# Designing a minibinder for bacteriocin-protection protein

Target, bacteriocin-protection protein: MAVELEELLLPDAAAWRSWLEANHSTSPGVWLVLHKKGGNVTELDYAAALDEALCFGWIDGQARRRDEHTSLQRMTPRTRRSPWSARNVGHVARLDAAGKMTDAGWAAVNAAKADGRWANAYGGQAVAEVPEDLAAAIAAVPAAQAMFDVLTRTNRFALIYRVNSAVQAATRERRIAGFVDMLARGEAPYPQKKRPGDPAPSPQPTSPPPTE

Starting minibinder: SELTKEEQLDIAENAAIQYNNLMAKKFKKVLDKTLKEFEEKGEEELIKQLKKLMKKFEKFHEEDIEEVKELFKEKR

Predicted complex (target, then binder):
């Protein structure tokens, strides 16, 4: 890395969008300060930061530790070599439906279409990852996180599928909230036997086993 | 070259449909694998429940695709 990027601390996603509006075409990138679980320095989290970056043809890069309450996320303009994932393609569709895409974002999409990265992205071998907004919402509710940690592969994928398939923001938010409530009740999209607090396959030698 | 508004809408609609189809295809593979595992173990009640889930998600997929088409029809 030949040039050190500045740190940028902003209160929320709206401020990040305003910064991008003013600076996306001239800035070489920033180390964006993000909310860390349990922190109270900023409301800007990774999911919102990524959404706004996509709208202006920017991409996330390396993450870096900052402190107990925040992390750093490298954010830079996309180049001809910047990859496009199936997840990015899906986010662009959702962001366009929300009226948030800009001409700069579309220029990046057009460049990726012209060189084949766009077509390869949604035809590629994407791994089923938990969407960042779903992950954050689950983490905010300890009971939901506990149930999520023991979900079967099928139930976990059901959550991922239902959230990722929502093109409208209101639908996505409703599905996320519904799943968090379901998980907090110890429930899942279809019945499973494993529950939070069940004995581990390899009990810890220094702790008594659960009485159950 | 610059993309027209119509071209942008076509790209966004196609992206939403293709992403939905990709996710549905991946989920179907997970469901099919799980079904085979239950069949091998003779888990008859779980097989019944899983088949109901599979039908429900086929319907969800169709509904989500129709929602995309309606949304982008309205935006044009």
């Amino acid at each position: 890395m030949a040039v050190e990027l500045e740190e940028l601390l902003l209160p929320d996603a709206a401020a990040w969008r305003s910064w991008l509006e003013a600076n996306h075409s001239t800035s070489p990138g920033v180390w964006l300060v993000l909310h860390k679980k349990g922190g109270n320095v900023t409301e800007l989290d990774y999911a919102a930061a990524l959404d706004e970056a996509l709208c202006f043809g920017w991409i996330d890069g390396q993450a870096r530790r900052r402190d107990e309450h925040t992390s750093l996320q490298r954010m830079t303009p996309r180049t001809r070599r910047s990859p496009w994932s199936a997840r990015n393609v899906g986010h662009v569709a959702r962001l366009d439906a929300a009226g948030k895409m800009t001409d700069a974002g579309w220029a990046a999409v057009n460049a990726a279409k012209a060189d084949g990265r766009w077509a390869n992205a949604y035809g590629g071998q994407a791994v089923a990852e938990v969407p960042e907004d779903l992950a954050a919402a689950i983490a905010a509710v300890p009971a939901a996180q506990a149930m999520f940690d023991v979900l079967t592969r099928t139930n976990r994928f059901a959550l991922i599928y239902r959230v990722n398939s929502a093109v409208q923001a209101a639908t996505r938010e409703r599905r996320i909230a519904g799943f968090v409530d379901m998980l907090a009740r110890g429930e899942a999209p279809y019945p499973q036997k494993k529950r939070p607090g069940d004995p581990a396959p390899s009990p810890q030698p220094t702790s008594p086993p659960p009485t159950e | 070259s610059e993309l027209t508004k119509e071209e942008q809408l076509d790209i966004a609609e196609n992206a939403a449909i293709q992403y939905n189809n990709l996710m549905a295809k991946k989920f179907k593979k997970v469901l099919d694998k799980t079904l085979k595992e239950f069949e091998e173990k003779g888990e008859e009640e779980l097989i019944k429940q899983l088949k109901k889930l599979m039908k429900k998600f086929e319907k969800f997929h169709e509904e989500d695709i129709e929602e995309v088409k309606e949304l982008f029809k309205e935006k044009r």

All structures and binding outcomes here come from computation, not experiment.

## The opening loop and first helix

What does L3F do in the binder's opening loop? Computed binding goes down, so the starting design remains the baseline, the best design so far. Leu3 rests against the target's Trp106 and Asn110, whereas phenylalanine meets Asn110 and Lys113. Binder Ala12 also loses Trp106, which suggests that the larger ring fits less well beside this tryptophan.

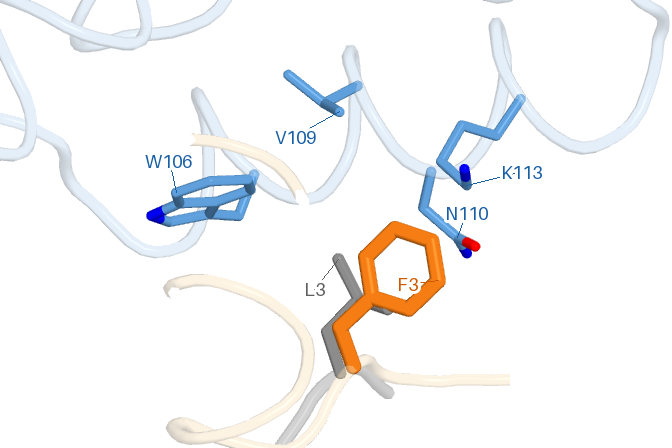
L3F, with the old side chain gray, the new one orange, and target Trp106, Asn110 and Lys113 blue. These views use one predicted model apiece and draw its polar contacts as dashes; the description keeps to bonds found in a majority of the models.

How does a mutant with N20G and M23V in the first helix fare? Predicted affinity is far lower, and both changes are dropped. In the baseline, Asn20 hydrogen-bonds to the backbone of target Ser165, and Met23 lies against target Tyr161. The mutant cannot be placed reliably on the target. Glycine removes the bonding side chain, and both new residues tend to suit helices less well, but neither change can be blamed alone.

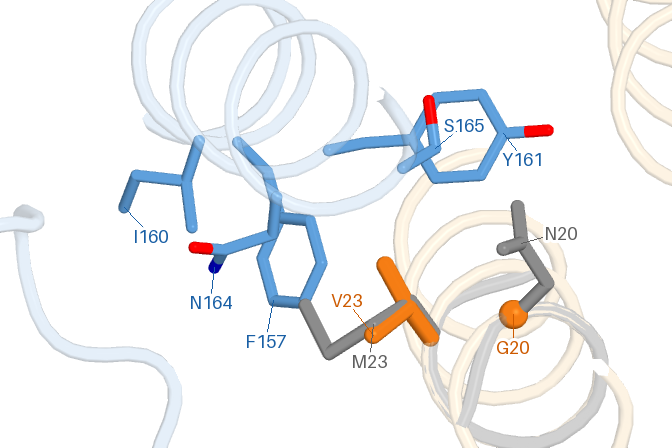
N20G and M23V laid onto the baseline's pose, near target Tyr161 and Ser165.

What follows from K33P, further along that helix? Computed binding is about the same, and the baseline keeps its lysine. Lys33 sits near the target's similarly charged Arg153, while proline makes no steady contact. Binder Thr34 loses its hydrogen bond to target Thr154, so any relief of repulsion may be offset nearby.

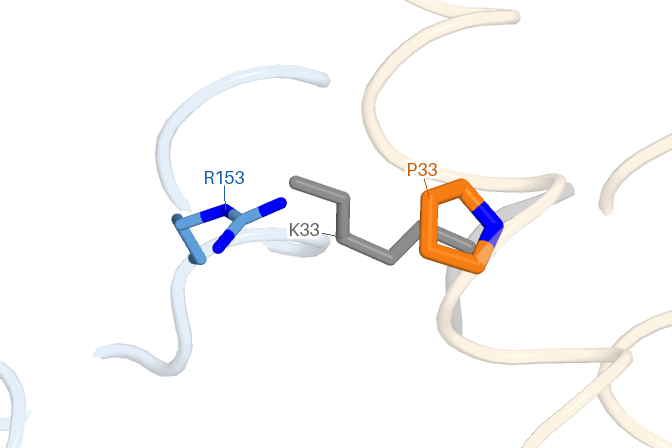
K33P beside target Arg153.

What about V30I, about one turn earlier? The modelled interface improves, and this mutant becomes the baseline. Val30 touches target Arg153, Thr154 and Phe157; isoleucine keeps the latter two, and binder Met23 gains target Ile160. The extra carbon may fill the space beside the Phe157 ring more snugly.

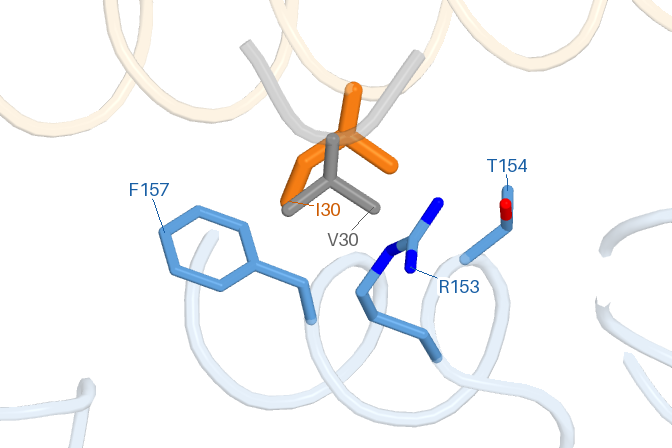
V30I with target Arg153, Thr154 and Phe157.

How does K26Q, on the same helical face, affect the design? It is predicted to strengthen binding and is carried forward. Lys26 leans on target Phe157, while glutamine reaches Val127 as well. Binder Met23 exchanges target Ile160 for Val127 and Asn164. A neutral amide plausibly suits the hydrophobic neighbours of position 26 better than a positive charge.

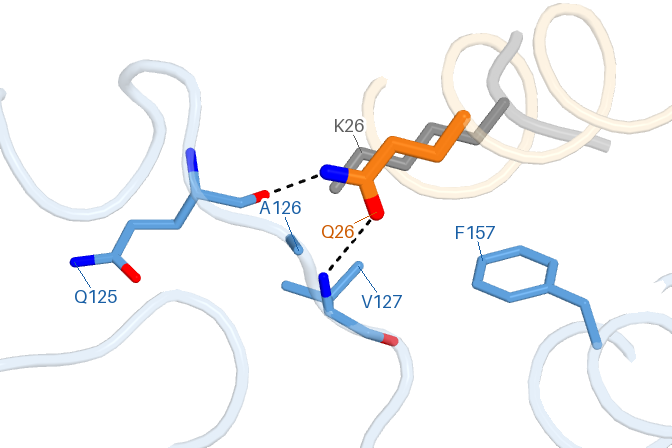
K26Q among target Ala126, Val127 and Phe157.

## The second helix and its neighbours

Does V68I in the second helix alter the picture? Predicted affinity holds roughly level, so valine stays. Either side chain sits against target Val167, and the extra carbon finds no new partner. Elsewhere, binder Tyr19 loses its hydrogen bond to target Asn164, while binder Leu22 picks up target Ala126.

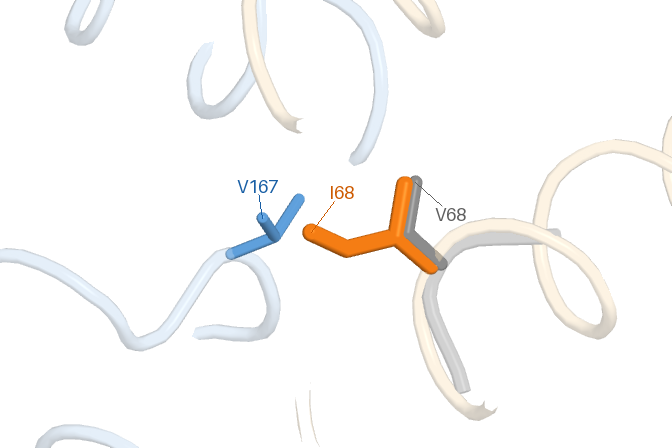
V68I next to target Val167.

What happens when I11F in the first helix joins D64T in the second? The pair is expected to hurt badly and is discarded. Ile11 nestles among target Trp106, Lys113 and Trp118. Binder Asp64 forms salt bridges with target Arg162 and Arg175 and a hydrogen bond to Ser165. No dependable bound arrangement emerges for the mutant; crowding by the ring, loss of the negative charge, or both could be responsible.

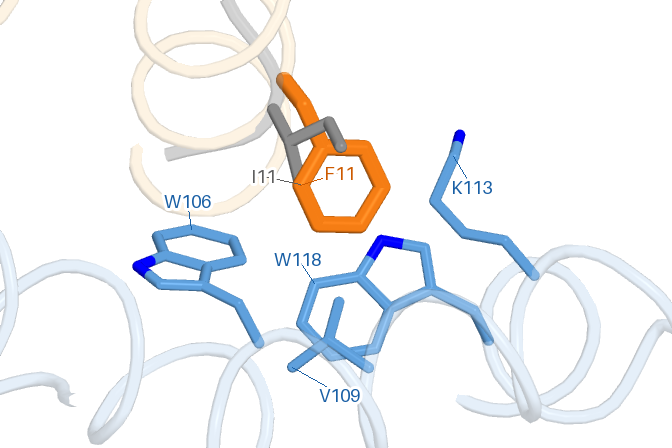
I11F laid onto the baseline's pose, with target Trp106, Lys113 and Trp118.

And L3M in the opening loop, combined with D64A? Computed binding goes down sharply, leaving the baseline as it is. The mutant's position on the target is again uncertain. Methionine replaces the leucine beside target Trp106 and Asn110, and alanine cannot pair with the arginines. Losing binder Asp64 is common to this mutant and the previous one, making it a likely cause, though it is never changed alone.

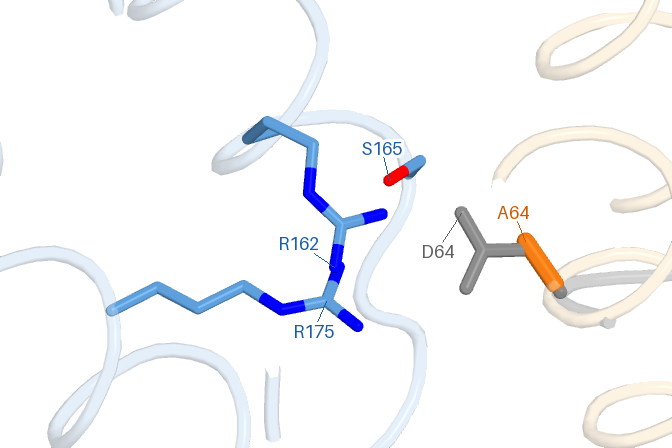
D64A laid onto the baseline's pose, with target Arg162, Ser165 and Arg175.

What comes of F72Y, near the end of the second helix? The modelled interface is about as good as before, and the change is not kept. Phe72 only grazes target Ala93, Asp96 and Val167, whereas tyrosine hydrogen-bonds to Asp96. Binder Leu71 and Lys75 lose their packing against target Val167 and Ala97 respectively, perhaps cancelling the gain.

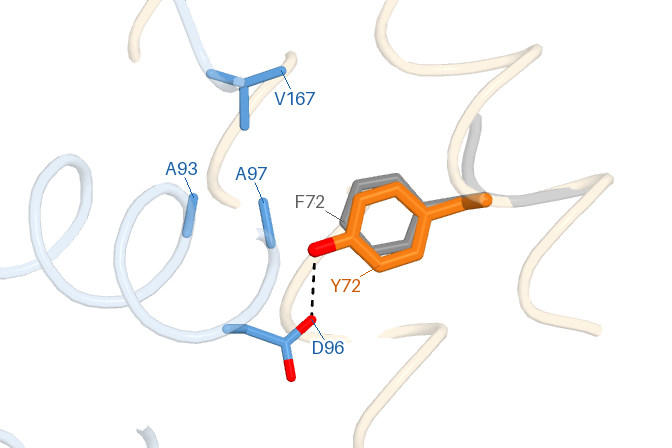
F72Y near target Ala93, Asp96 and Val167.

How do L22I and F57I, one in each helix, act together? Computed binding barely moves, and neither is adopted. Leu22 merely brushes the target, while Ile22 settles against target Tyr122. Binder Phe57 covers target Ala158, Tyr161 and Arg162, of which the smaller isoleucine retains only Tyr161. Gains and losses may balance.

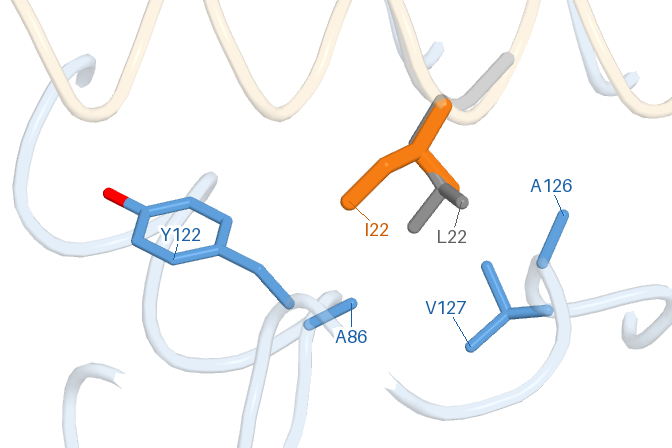
L22I with target Ala86, Tyr122 and Val127.

## The first helix's contact face and the second helix's early turns

What is the effect of I11V in the first helix? Predicted affinity is essentially unchanged, and the baseline retains isoleucine. Valine reaches the same target residues, Trp106, Lys113 and Trp118, so a slightly smaller branched side chain appears sufficient for this largely aromatic patch.

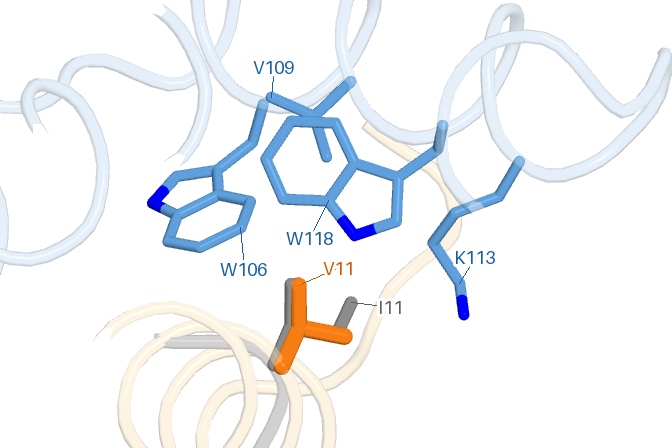
I11V among target Trp106, Lys113 and Trp118.

What does Y19F do in the middle of that helix? The modelled interface deteriorates greatly, so tyrosine stays. Tyr19 lies against target Ala86, Arg87, Gly90 and Asn164, hydrogen-bonding to the last. Phenylalanine instead contacts Tyr122 and Asn164, and the binder shifts, taking its Leu3, Gln8 and Ile11 off target Trp106. Only a hydroxyl has been removed, which suggests that this group helps seat the ring and the helix with it.

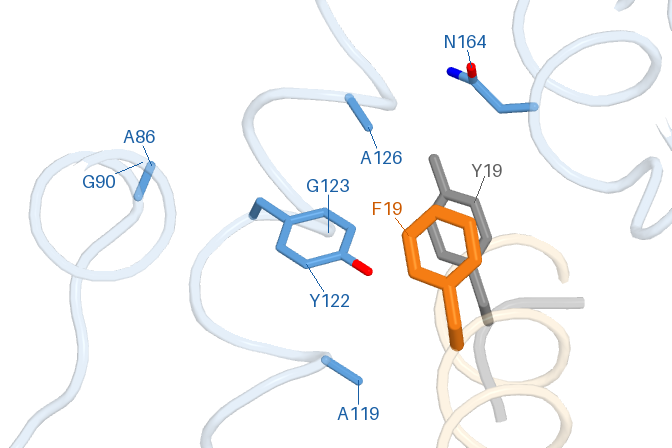
Y19F with target Ala86, Gly90, Tyr122 and Asn164.

How does Q18M in the first helix fare alongside L46F in the second? Computed binding stays about level, and both are left behind. Methionine rests on target Tyr122 just as glutamine does. Position 46 trades a backbone hydrogen bond to target Tyr190 for packing against Pro191, Gln192 and Lys193, with no evident net benefit.

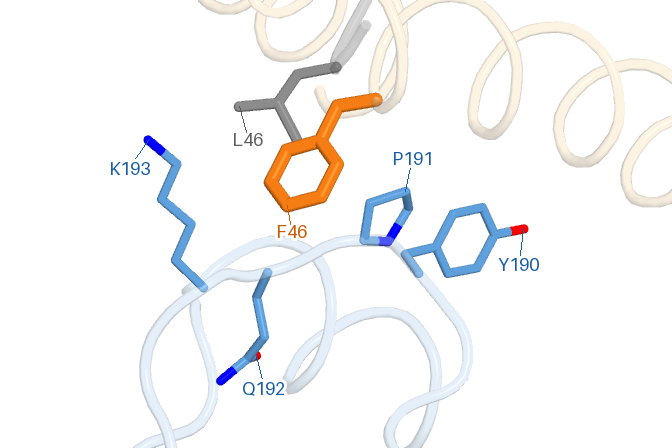
L46F beside target Tyr190, Pro191, Gln192 and Lys193.

What about Y19N, back in the first helix? It is predicted to weaken binding severely and is not retained. Asparagine only skims target Asn120, Gly123, Gly124 and Asn164, giving up the tyrosine's packing. The binder moves again, and its Leu3 and Gln8 leave target Trp106. A small polar group apparently cannot stand in for a ring bearing a hydroxyl.

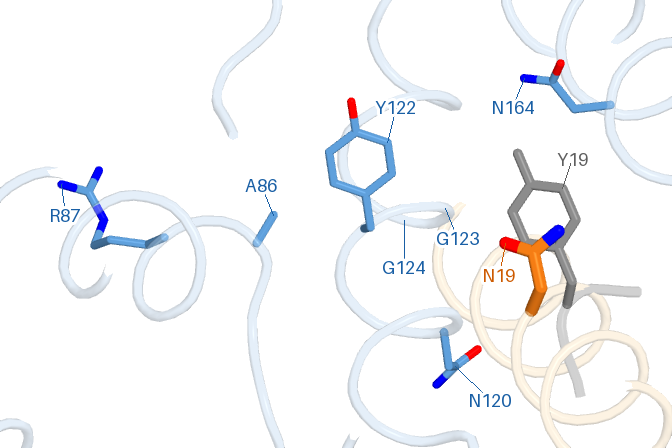
Y19N with target Ala86, Asn120, Gly123 and Asn164.

What results from M23L in the first helix with L53G in the second? Predicted affinity is higher, and both changes enter the baseline. Leu23 keeps the methionine's contacts with target Tyr161 and Asn164, drops Val127 and Phe157, and adds Ser165. Where binder Leu53 presses against target Tyr190, glycine offers a backbone hydrogen bond, and binder Phe27 and Leu31 now reach that tyrosine. Removing a side chain may let the ring settle between the helices, although neither change is tested separately. Binder Tyr19 loses its hydrogen bond to target Asn164 but keeps its packing.

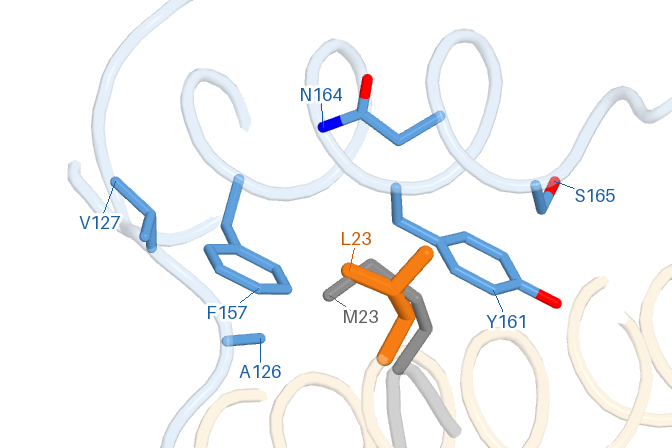
M23L among target Phe157, Tyr161, Asn164 and Ser165.

## The edges of the interface

How does the design respond to E2L in the opening loop with F60V in the second helix? Computed binding is much the same, and the baseline stands. Position 2 hardly reaches the target with either side chain, and valine preserves the contact that Phe60 makes with target Arg162. Binder Glu67 loses hydrogen bonds to target Gln168 and Thr171, while binder Ala24 gains target Tyr161.

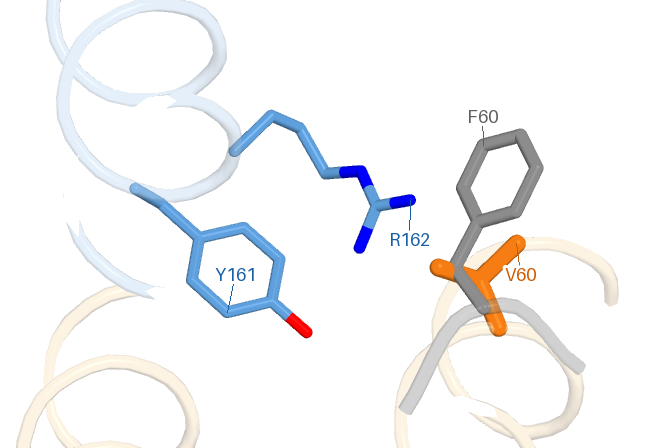
F60V near target Tyr161 and Arg162.

What does L46M do near the start of the second helix? It is expected neither to help nor to hurt, so leucine remains. Leu46 touches target Lys193 in the current baseline, and methionine extends to Pro191 and Gln192 too. The contacts do not explain why this wider reach brings no gain.

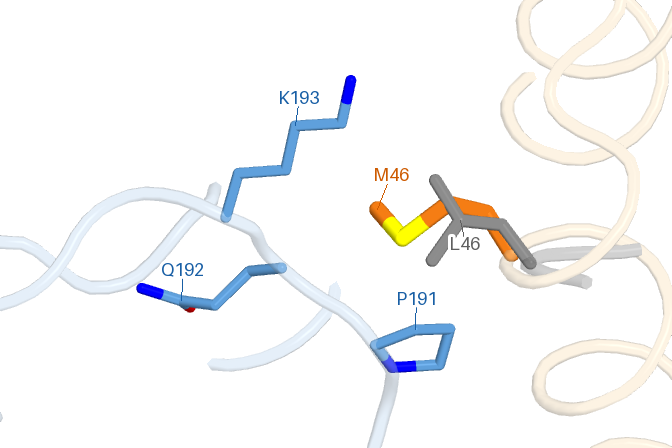
L46M alongside target Pro191, Gln192 and Lys193.

## The whole interface

The best design carries M23L, K26Q, V30I and L53G. Its computed binding is far better than that of the starting design, and its interface is predicted with confidence.

Final minibinder: SELTKEEQLDIAENAAIQYNNLLAKQFKKILDKTLKEFEEKGEEELIKQLKKGMKKFEKFHEEDIEEVKELFKEKR

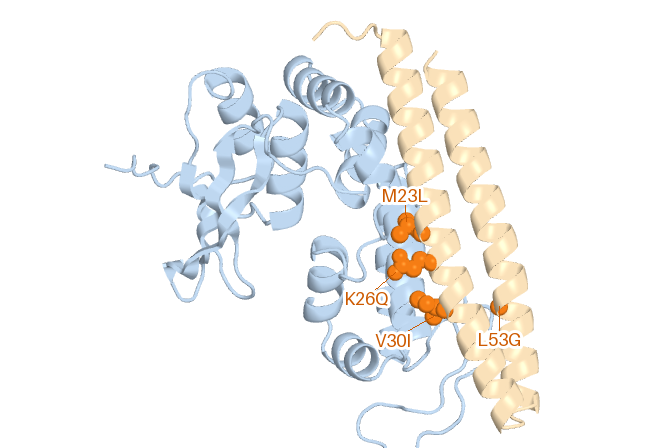
The final complex, with the target pale blue, the binder pale orange, and the side chains that differ from the start as orange spheres.

What does this target want from a binder? The predictions favor tyrosine at binder position 19, against target Ala86, Arg87, Gly90 and Asn164. Neither phenylalanine nor asparagine replaces it, although its hydrogen bond to Asn164 seems dispensable. They also appear to favor a negative charge at position 64, facing target Arg162 and Arg175, and Asn20 bonded to the backbone of target Ser165; the evidence for both comes only from paired changes.

Along the target's Phe157 and Tyr161, the preferred binder surface is uncharged and mostly hydrophobic: Leu23, Gln26, Phe27 and Ile30. Glycine at position 53, favored together with Leu23, may leave room for target Tyr190. Around target Trp106, the models support aliphatic side chains, with leucine at position 3 and isoleucine or valine at 11.

The predictions argue against replacing binder Tyr19, putting phenylalanine at position 3, combining N20G with M23V, and probably removing the charge of Asp64. Extra bulk at positions 46 and 68, or an added hydrogen bond at 72, brings no clear computed benefit.